# Nanobody substitutions at the surface of a putative pterin-4-alpha-carbinolamine dehydratase

Target, a bacterial putative pterin-4-alpha-carbinolamine dehydratase: MLLTEDKIKSALLQLNNWKLLDNRIEKKFVFTDFLESIQFINAVATIAETMQHHPEWSNVYNKVTVTLTTHDAGGITQKDITLAEKMDEIENSI

Starting nanobody (VHH): QVQLQESGGGLVQAGSSLRLACAATGSSVSDYNMGWYRQAPGKQRGMVAIIKIGGGTEYADSVKGRFTISRDNAKNTVYLQMNSLKPEDTATYYCHARELIVTGDDIIIYEYWGQGTQVTVSS

A model of the two together, with the target as the first chain:
Amino acid sequence: MLLTEDKIKSALLQLNNWKLLDNRIEKKFVFTDFLESIQFINAVATIAETMQHHPEWSNVYNKVTVTLTTHDAGGITQKDITLAEKMDEIENSI
Amino acid sequence: QVQLQESGGGLVQAGSSLRLACAATGSSVSDYNMGWYRQAPGKQRGMVAIIKIGGGTEYADSVKGRFTISRDNAKNTVYLQMNSLKPEDTATYYCHARELIVTGDDIIIYEYWGQGTQVTVSS
Repeated sequence: MLLTEDKIKSALLQLNNWKLLDNRIEKKFVFTDFLESIQFINAVATIAETMQHHPEWSNVYNKVTVTLTTHDAGGITQKDITLAEKMDEIENSI
Repeated sequence: QVQLQESGGGLVQAGSSLRLACAATGSSVSDYNMGWYRQAPGKQRGMVAIIKIGGGTEYADSVKGRFTISRDNAKNTVYLQMNSLKPEDTATYYCHARELIVTGDDIIIYEYWGQGTQVTVSS
């Protein structure tokens, strides 16, 4: 179920540095080095597979750029917000 | 799962140097954020230095510039090099390991502690 723009913006207030870009949310994570980036990716991968909701992402050295959207819905759903919350939690725990 | 054993503590004169070692067994130190904490009598245990999985370091302001944390993955050991020691550095020093475990969609933090090594700095 697609979230309204107002609900997305409210959710973003509770997230850490995520941006709304059209029908998706995006964040660039910056770590100390490559191995910390991989630690983040591996931890997120387990959660994403359990949720059956996977990010579009890229990794360049210590940076991981993440884009979240729900393709089947054509926009942002609660699954995107929940995965973003988990990513922020992992970032703070690393 | 990981077990931590500190060594290298002792009684030294102010201005001296000392190197603490934390030998790990059961798991590789490379899988953990590792750290050193200290506790003086009547005080709460406080962070001294952390070395993250990727090699990033953090230090308490009181030790910055004097202490260096390092990790030797081949020896499965974390070190704390302590230079220019002061009487206020007197404490029991504890090795600490922290791991993030994801099970399902739950994020779980496990912490592991060594038994401590005493550092006493006399005037």

The site was largely helical. In the starting model, the binder's CDR3 placed V102 against target A43, T46 and I47, I107 against target I47, E89 and I90, and R98 and L100 against target S93. Hydrogen bonds ran from R98 to the S93 backbone, and from the backbones of binder G104 and D105 to target T50 and K86, respectively. In CDR2, K52 met target E36 and I53 met target Q39.

All structures and effects on binding were computed rather than measured, and may be mistaken. Residues were numbered sequentially along each chain. Each variant was made from and compared with the template, meaning the best design up to that point.

## The CDR3 tip and stem

The substitution D105M in CDR3 ranked far better than the starting design and became the template. The aspartate had offered only a backbone hydrogen bond to target K86. Methionine kept that bond and settled against target I47, T50, M51 and K86. Its flexible, nonpolar side chain probably suited this patch, where even lysine presents a hydrocarbon stretch, better than a short, charged one.

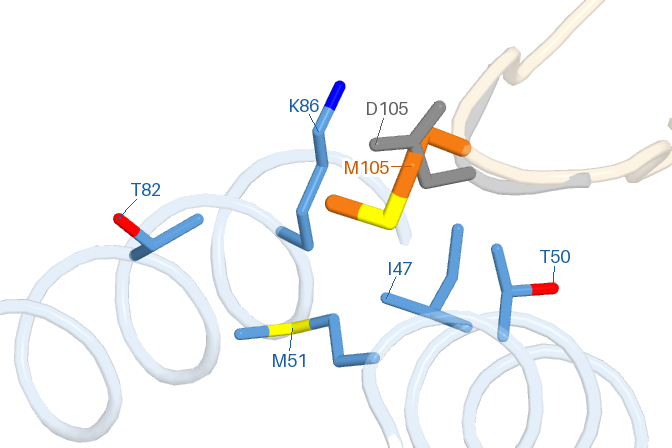
Binder D105M beside target I47, T50, M51, T82 and K86, with the old side chain in gray, the new one in orange and target residues in blue. Throughout, dashed lines are the polar contacts of just the one model drawn; only those that persist from model to model count as bonds in the text.

R98I, near the start of CDR3, was predicted to bind more weakly and was dropped. Arginine had donated a hydrogen bond to the backbone of target S93, whereas isoleucine made no lasting contact. The shorter side chain has no donor group, which plausibly explained the loss.

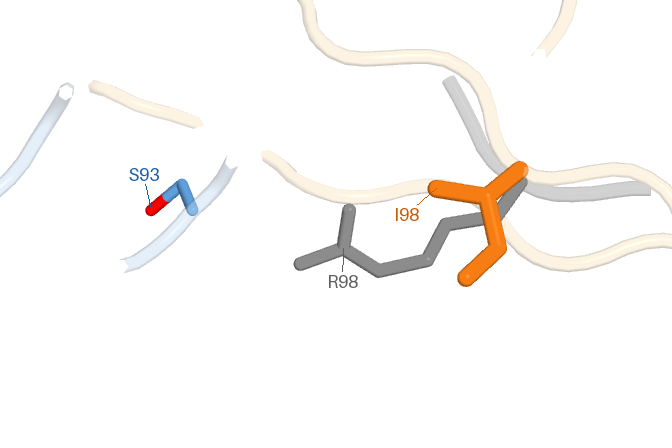
Binder R98I beside target S93.

Together, the CDR3 substitutions L100E, G104N and I107T ranked far worse, leaving the template unchanged. The original residues had engaged target S93, T50 and the E89/I90 pair, respectively, but the variant could not be placed reliably on the target. Exchanging nonpolar side chains for charged or polar ones may have cost hydrophobic contact, although no substitution could be singled out.

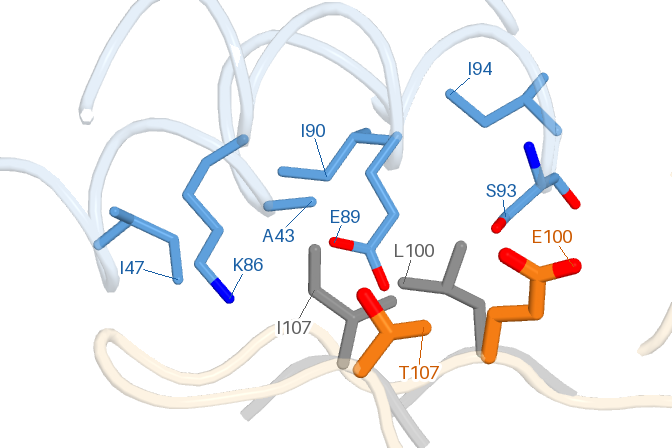
Binder I107T and L100E, overlaid on the template's pose, with target residues including A43, E89, I90 and S93.

L100W alone was predicted to destabilize the complex and was not retained. Leucine had touched target S93, while tryptophan spread across Q39, A43, I90, S93 and I94 and hydrogen-bonded to the S93 backbone. Binder K52 also reached target I94, but binder G104 lost its bond to T50. The large ring may have displaced the loop, gaining local contact at a cost elsewhere.

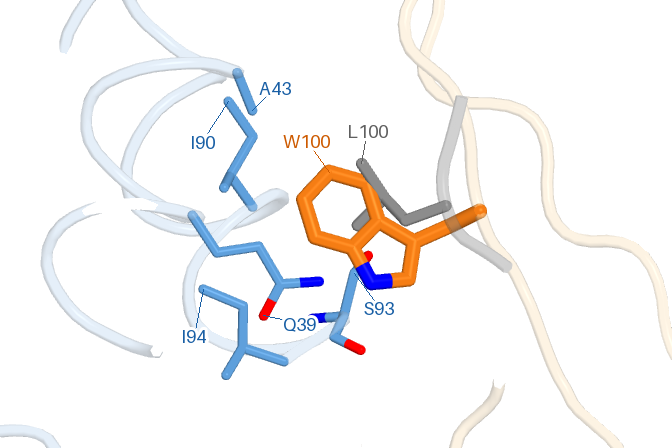
Binder L100W among target Q39, A43, I90, S93 and I94.

## CDR2 and the CDR3 contact face

A variant combining G54P in CDR2 with R98Q and G104S in CDR3 ranked far worse and was set aside. In the template, G54 had grazed target D33 and L35, while R98 and G104 supplied hydrogen bonds to S93 and T50. No dependable model of the new complex emerged. Restricted backbone freedom after replacing the glycines and the shorter reach of glutamine were both possible causes.

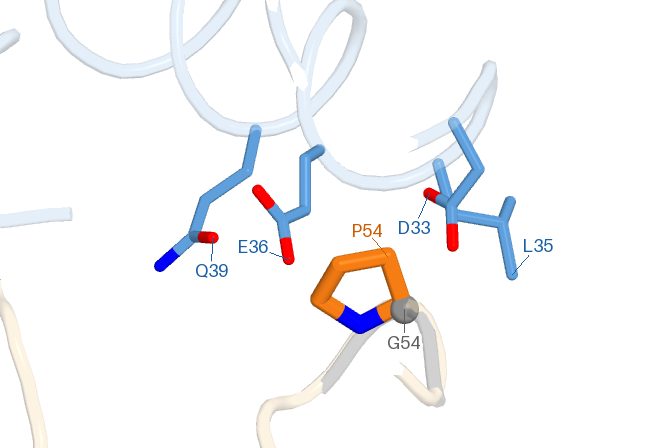
Binder G54P, superimposed on the template's pose, near target D33, L35, E36 and Q39.

G54S on its own left the ranking essentially unchanged, so the template kept glycine. Serine turned a glancing approach into a hydrogen bond with target D33 and contact with L35. These additions brought no evident benefit, perhaps because a bond to a loop aspartate largely replaces bonds to water.

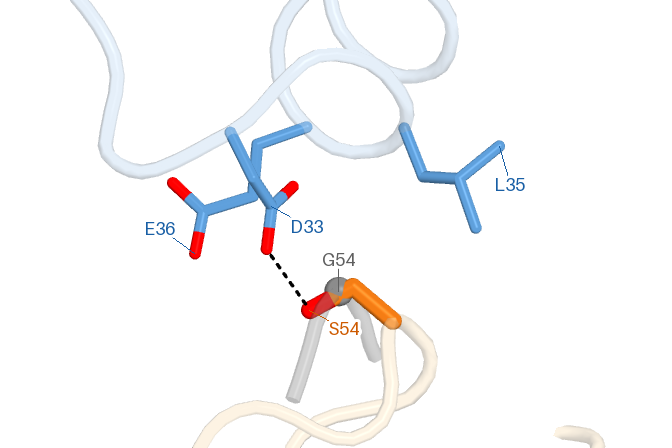
Binder G54S next to target D33, L35 and E36.

K52Y in CDR2, with R98N and V102F in CDR3, was expected to hurt binding severely and was not carried forward. K52 had only brushed target E36 and I94, but R98 had bonded to S93, and V102 had rested on A43, T46 and I47. The variant's binding geometry was uncertain. Phenylalanine may have been too large against that helix, and the removal of R98 had already been unfavorable with isoleucine.

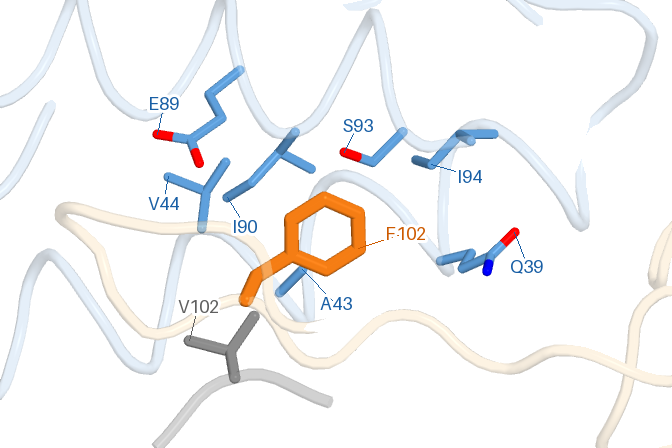
Binder V102F, laid onto the template's pose, with target residues including Q39, A43, V44 and I90.

The combination of G54S, L100I and G104N ranked far worse, and the template stood. No reliable pose showed what became of the contacts with target S93 and T50. Because G54S had been neutral alone, suspicion fell on the CDR3 pair: isoleucine branches closer to the backbone than leucine, and asparagine needs room that glycine does not.

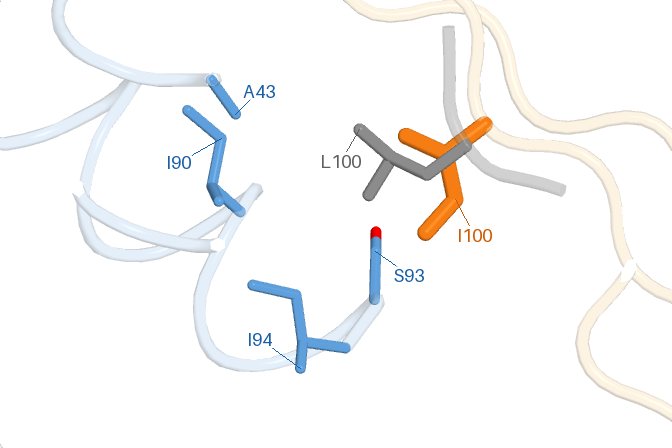
Binder L100I near target A43, I90, S93 and I94.

With M105A at the CDR3 tip, the nanobody was predicted to bind far more weakly, so methionine stayed. Alanine preserved the backbone bond to target K86 but gave up the packing against I47, T50, M51 and K86. Renewed contacts of binder R98 with S93 and binder I107 with I47 did not compensate. This suggested that methionine's advantage came from covering the patch, beyond simply removing the original negative charge.

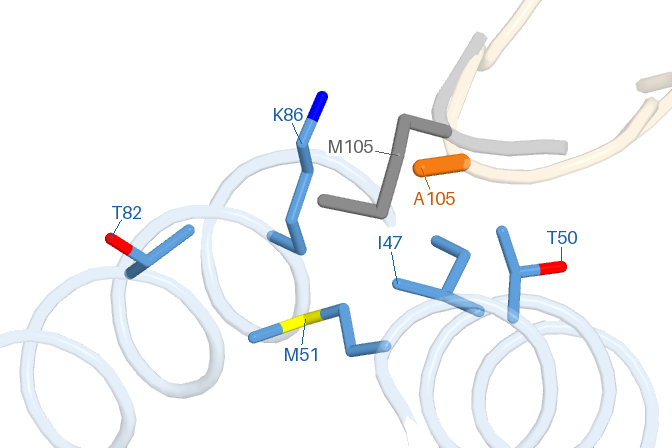
Binder M105A beside target I47, T50, M51, T82 and K86.

G54T in CDR2, together with E99L and L100F in CDR3, was predicted to stabilize the complex, and all three entered the template. Threonine lay against target L35 and E36, while position 99 made no persistent contact before or after. Phenylalanine extended leucine's contact with S93 to target A43, I90 and I94, and binder R98 also leaned on S93. Unlike tryptophan, the smaller ring reached this nonpolar surface with the G104 bond to T50 intact. It was a plausible contributor, though its effect was not isolated.

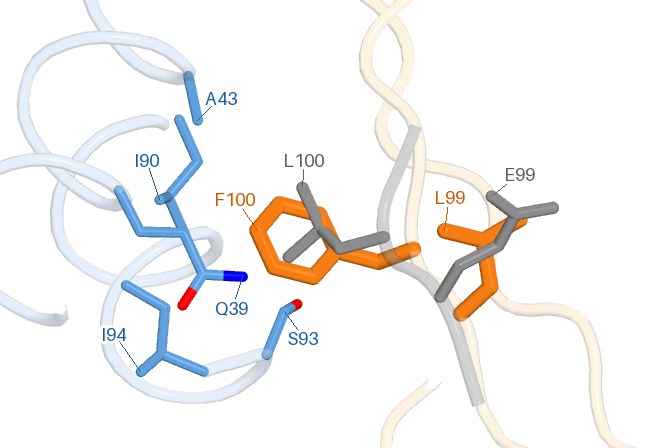
Binder L100F and E99L with target Q39, A43, I90, S93 and I94.

Introducing T54S, F100P and V102D gave a variant that ranked far worse and was discarded. The replaced residues had covered target L35 and E36 and the nonpolar surface around A43, I47 and I90, and their successors could not be positioned with confidence. Proline removes the aromatic ring and constrains the backbone, while aspartate is costly to bury, so either could have disrupted CDR3.

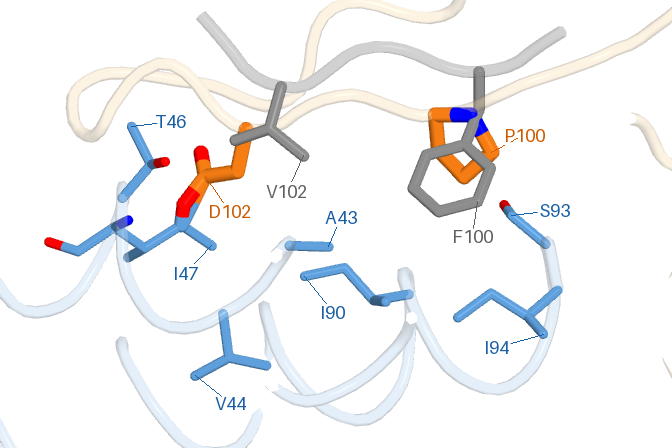
Binder F100P and V102D with target residues including A43, T46, I47, I90 and I94.

K52R, F100V and I107V were jointly predicted to weaken binding and were not adopted. In this template K52 formed a salt bridge with target E36, which arginine preserved, and V107 still met E89 and I90. V100, however, retained S93 and I94 without reaching A43 or I90, and binder R98 no longer rested against S93. Reduced coverage at position 100 was the most visible explanation, though not a separately tested one.

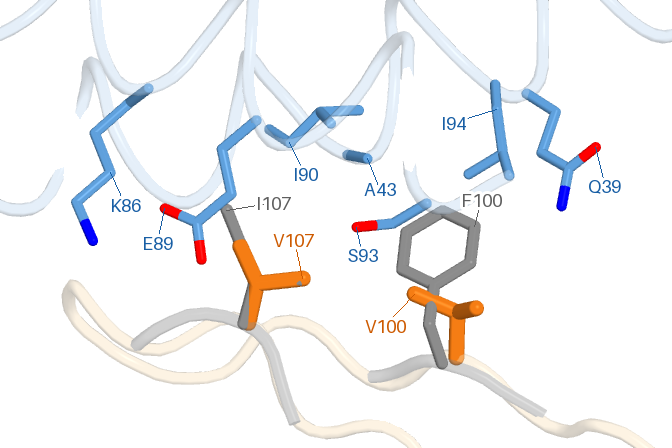
Binder F100V and I107V with target residues including A43, E89, I90, S93 and I94.

## The CDR3 turn and its flanks

G104F ranked worse, and glycine was retained. The glycine backbone had hydrogen-bonded to target T50, whereas phenylalanine lost that bond and merely skimmed T46, I47 and T50. The turn probably relied on a close approach or a backbone shape that was easier without a side chain.

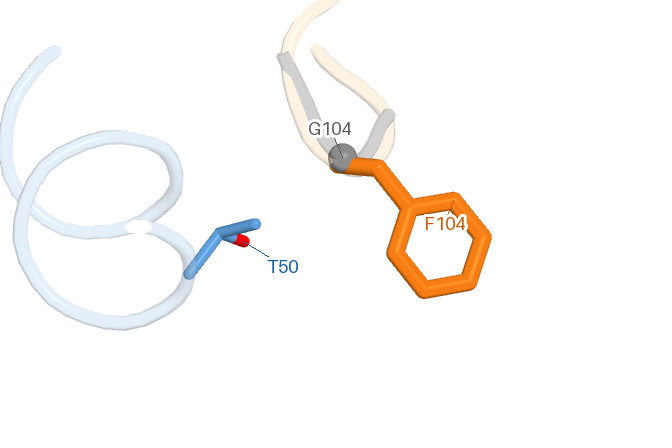
Binder G104F beside target T50.

At the neighboring position, T103I ranked about level with the template and was not taken up. Neither threonine nor isoleucine engaged the target consistently, so the added hydrophobicity apparently had no surface to act on.

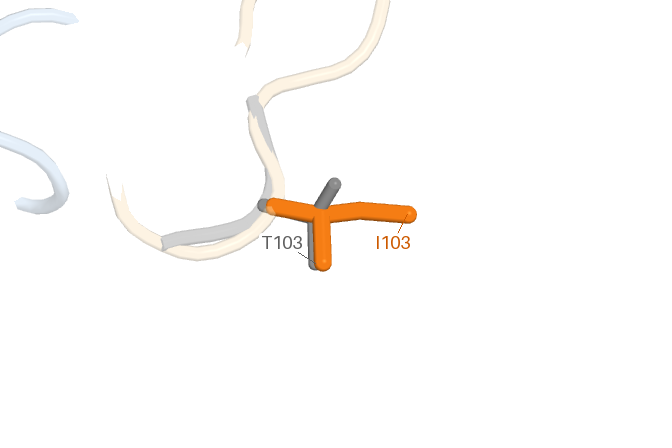
Binder T103I, with no target residue near enough to be drawn.

The CDR3 set F100K, V102F and G104E was predicted to destabilize the complex greatly and was rejected. Its pose was unresolved, so the fate of the earlier packing around target A43 and the bond to T50 was unknown. Charge at a nonpolar contact, extra bulk against the helix and loss of the turn's glycine could each have contributed.

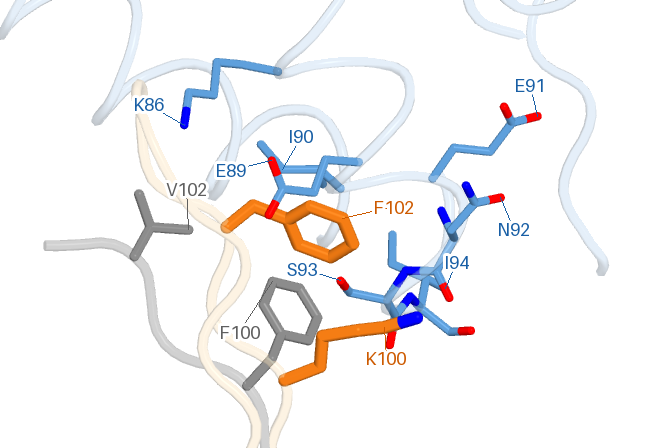
Binder F100K and V102F, overlaid on the template's pose, with target residues including K86, E89, I90, S93 and I94.

T54H in CDR2, combined with D106F and I107N in CDR3, ranked far worse and did not replace the template. T54 had contacted target L35 and E36, D106 had scarcely reached I47, and I107 had lain against E89 and I90. The variant yielded no trustworthy arrangement. A polar asparagine may have been a poor partner for I90, but the three effects could not be separated.

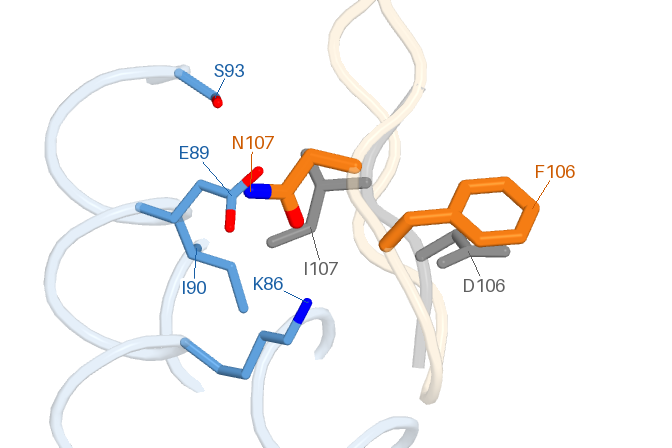
Binder I107N and D106F, superimposed on the template's pose, near target K86, E89, I90 and S93.

## The CDR2 edge and the returning strand of CDR3

With G56R in CDR2 and I101L and Y110R in CDR3, the nanobody was predicted to bind more tightly, and this variant became the template. Where glycine had made no stable contact, R56 reached a target loop, resting on T32 and forming a salt bridge with D33. Positions 101 and 110 remained without steady contacts, while binder T54 lost its packing against E36, as did R98 against S93. Charge pairing at this acidic edge was the likeliest source of the gain, although indirect effects of the CDR3 substitutions were not excluded.

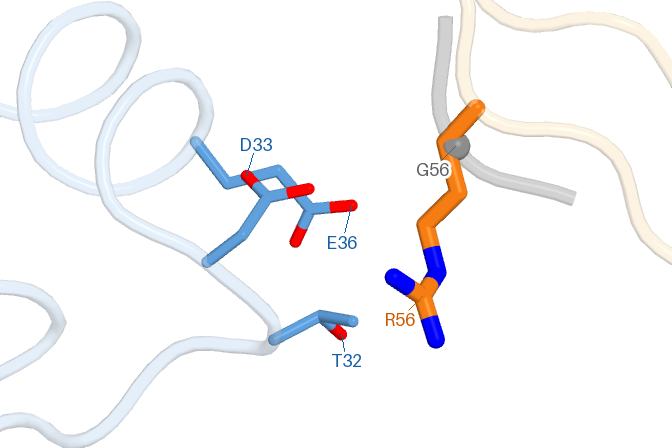
Binder G56R near target T32, D33 and E36.

G104D, I107M and I109M, all in CDR3, were expected to hurt binding substantially and were left out. M107 added target K86 to the existing E89 and I90 contacts, and M109 firmed up a marginal contact with S93. However, D104 lost the backbone bond to T50 and only grazed that helix, and binder F100 lost contact with A43. As with G104F, disturbance of the turn was a reasonable explanation, here apparently outweighing the added packing.

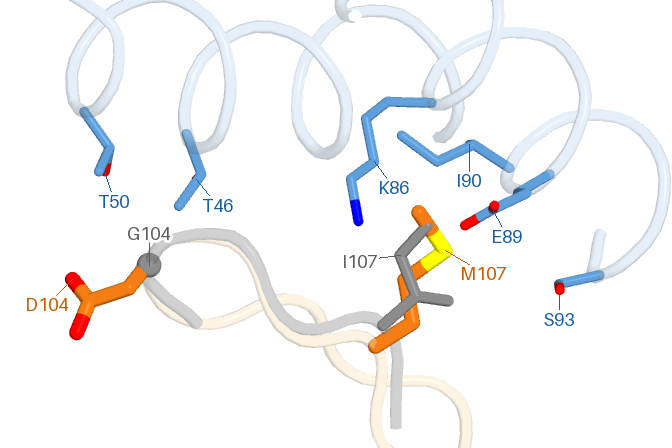
Binder I107M and G104D with target T46, T50, K86, E89, I90 and S93.

## The interface as a whole

The best design carried G54T, G56R, E99L, L100F, I101L, D105M and Y110R. It ranked far better than the starting nanobody, and its interface was predicted with confidence.

Final nanobody: QVQLQESGGGLVQAGSSLRLACAATGSSVSDYNMGWYRQAPGKQRGMVAIIKITGRTEYADSVKGRFTISRDNAKNTVYLQMNSLKPEDTATYYCHARLFLVTGMDIIIREYWGQGTQVTVSS

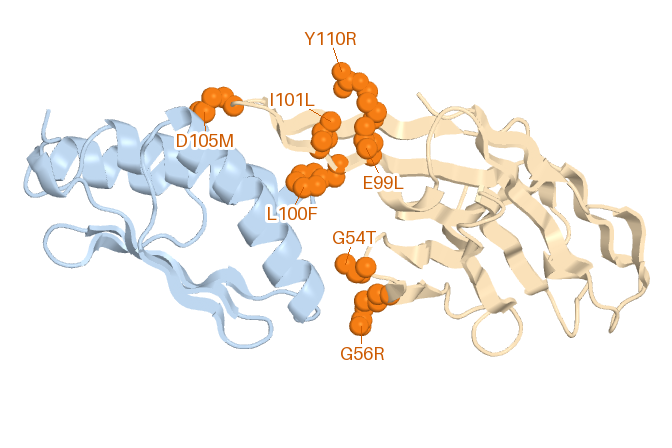
The final complex, with the target in pale blue, the binder in pale orange and side chains differing from the start as orange spheres.

The predictions favored a nonpolar CDR3 face fitted to the target's helices. The clearest case was binder M105, whose long side chain covered target I47, T50, M51 and K86. Beside it, the preferred design had a single aromatic ring at 100, a compact valine at 102 and an isoleucine at 107, all converging on target I90, although the evidence for these came mostly from combined substitutions. Single substitutions supported keeping G104 for its backbone bond to T50 and R98 for its bond to the S93 backbone. In CDR2, the favored arrangement set basic K52 and R56 opposite acidic target E36 and D33, with T54 against L35.

The predictions disfavored alanine or aspartate at 105, tryptophan at 100 and replacement of R98 or G104. Combinations that put charged or polar residues at 100, 102 or 107, or phenylalanine at 102, also fared poorly. Extra contacts brought no net advantage in variants that lost the hydrogen bond between the CDR3 turn and target T50.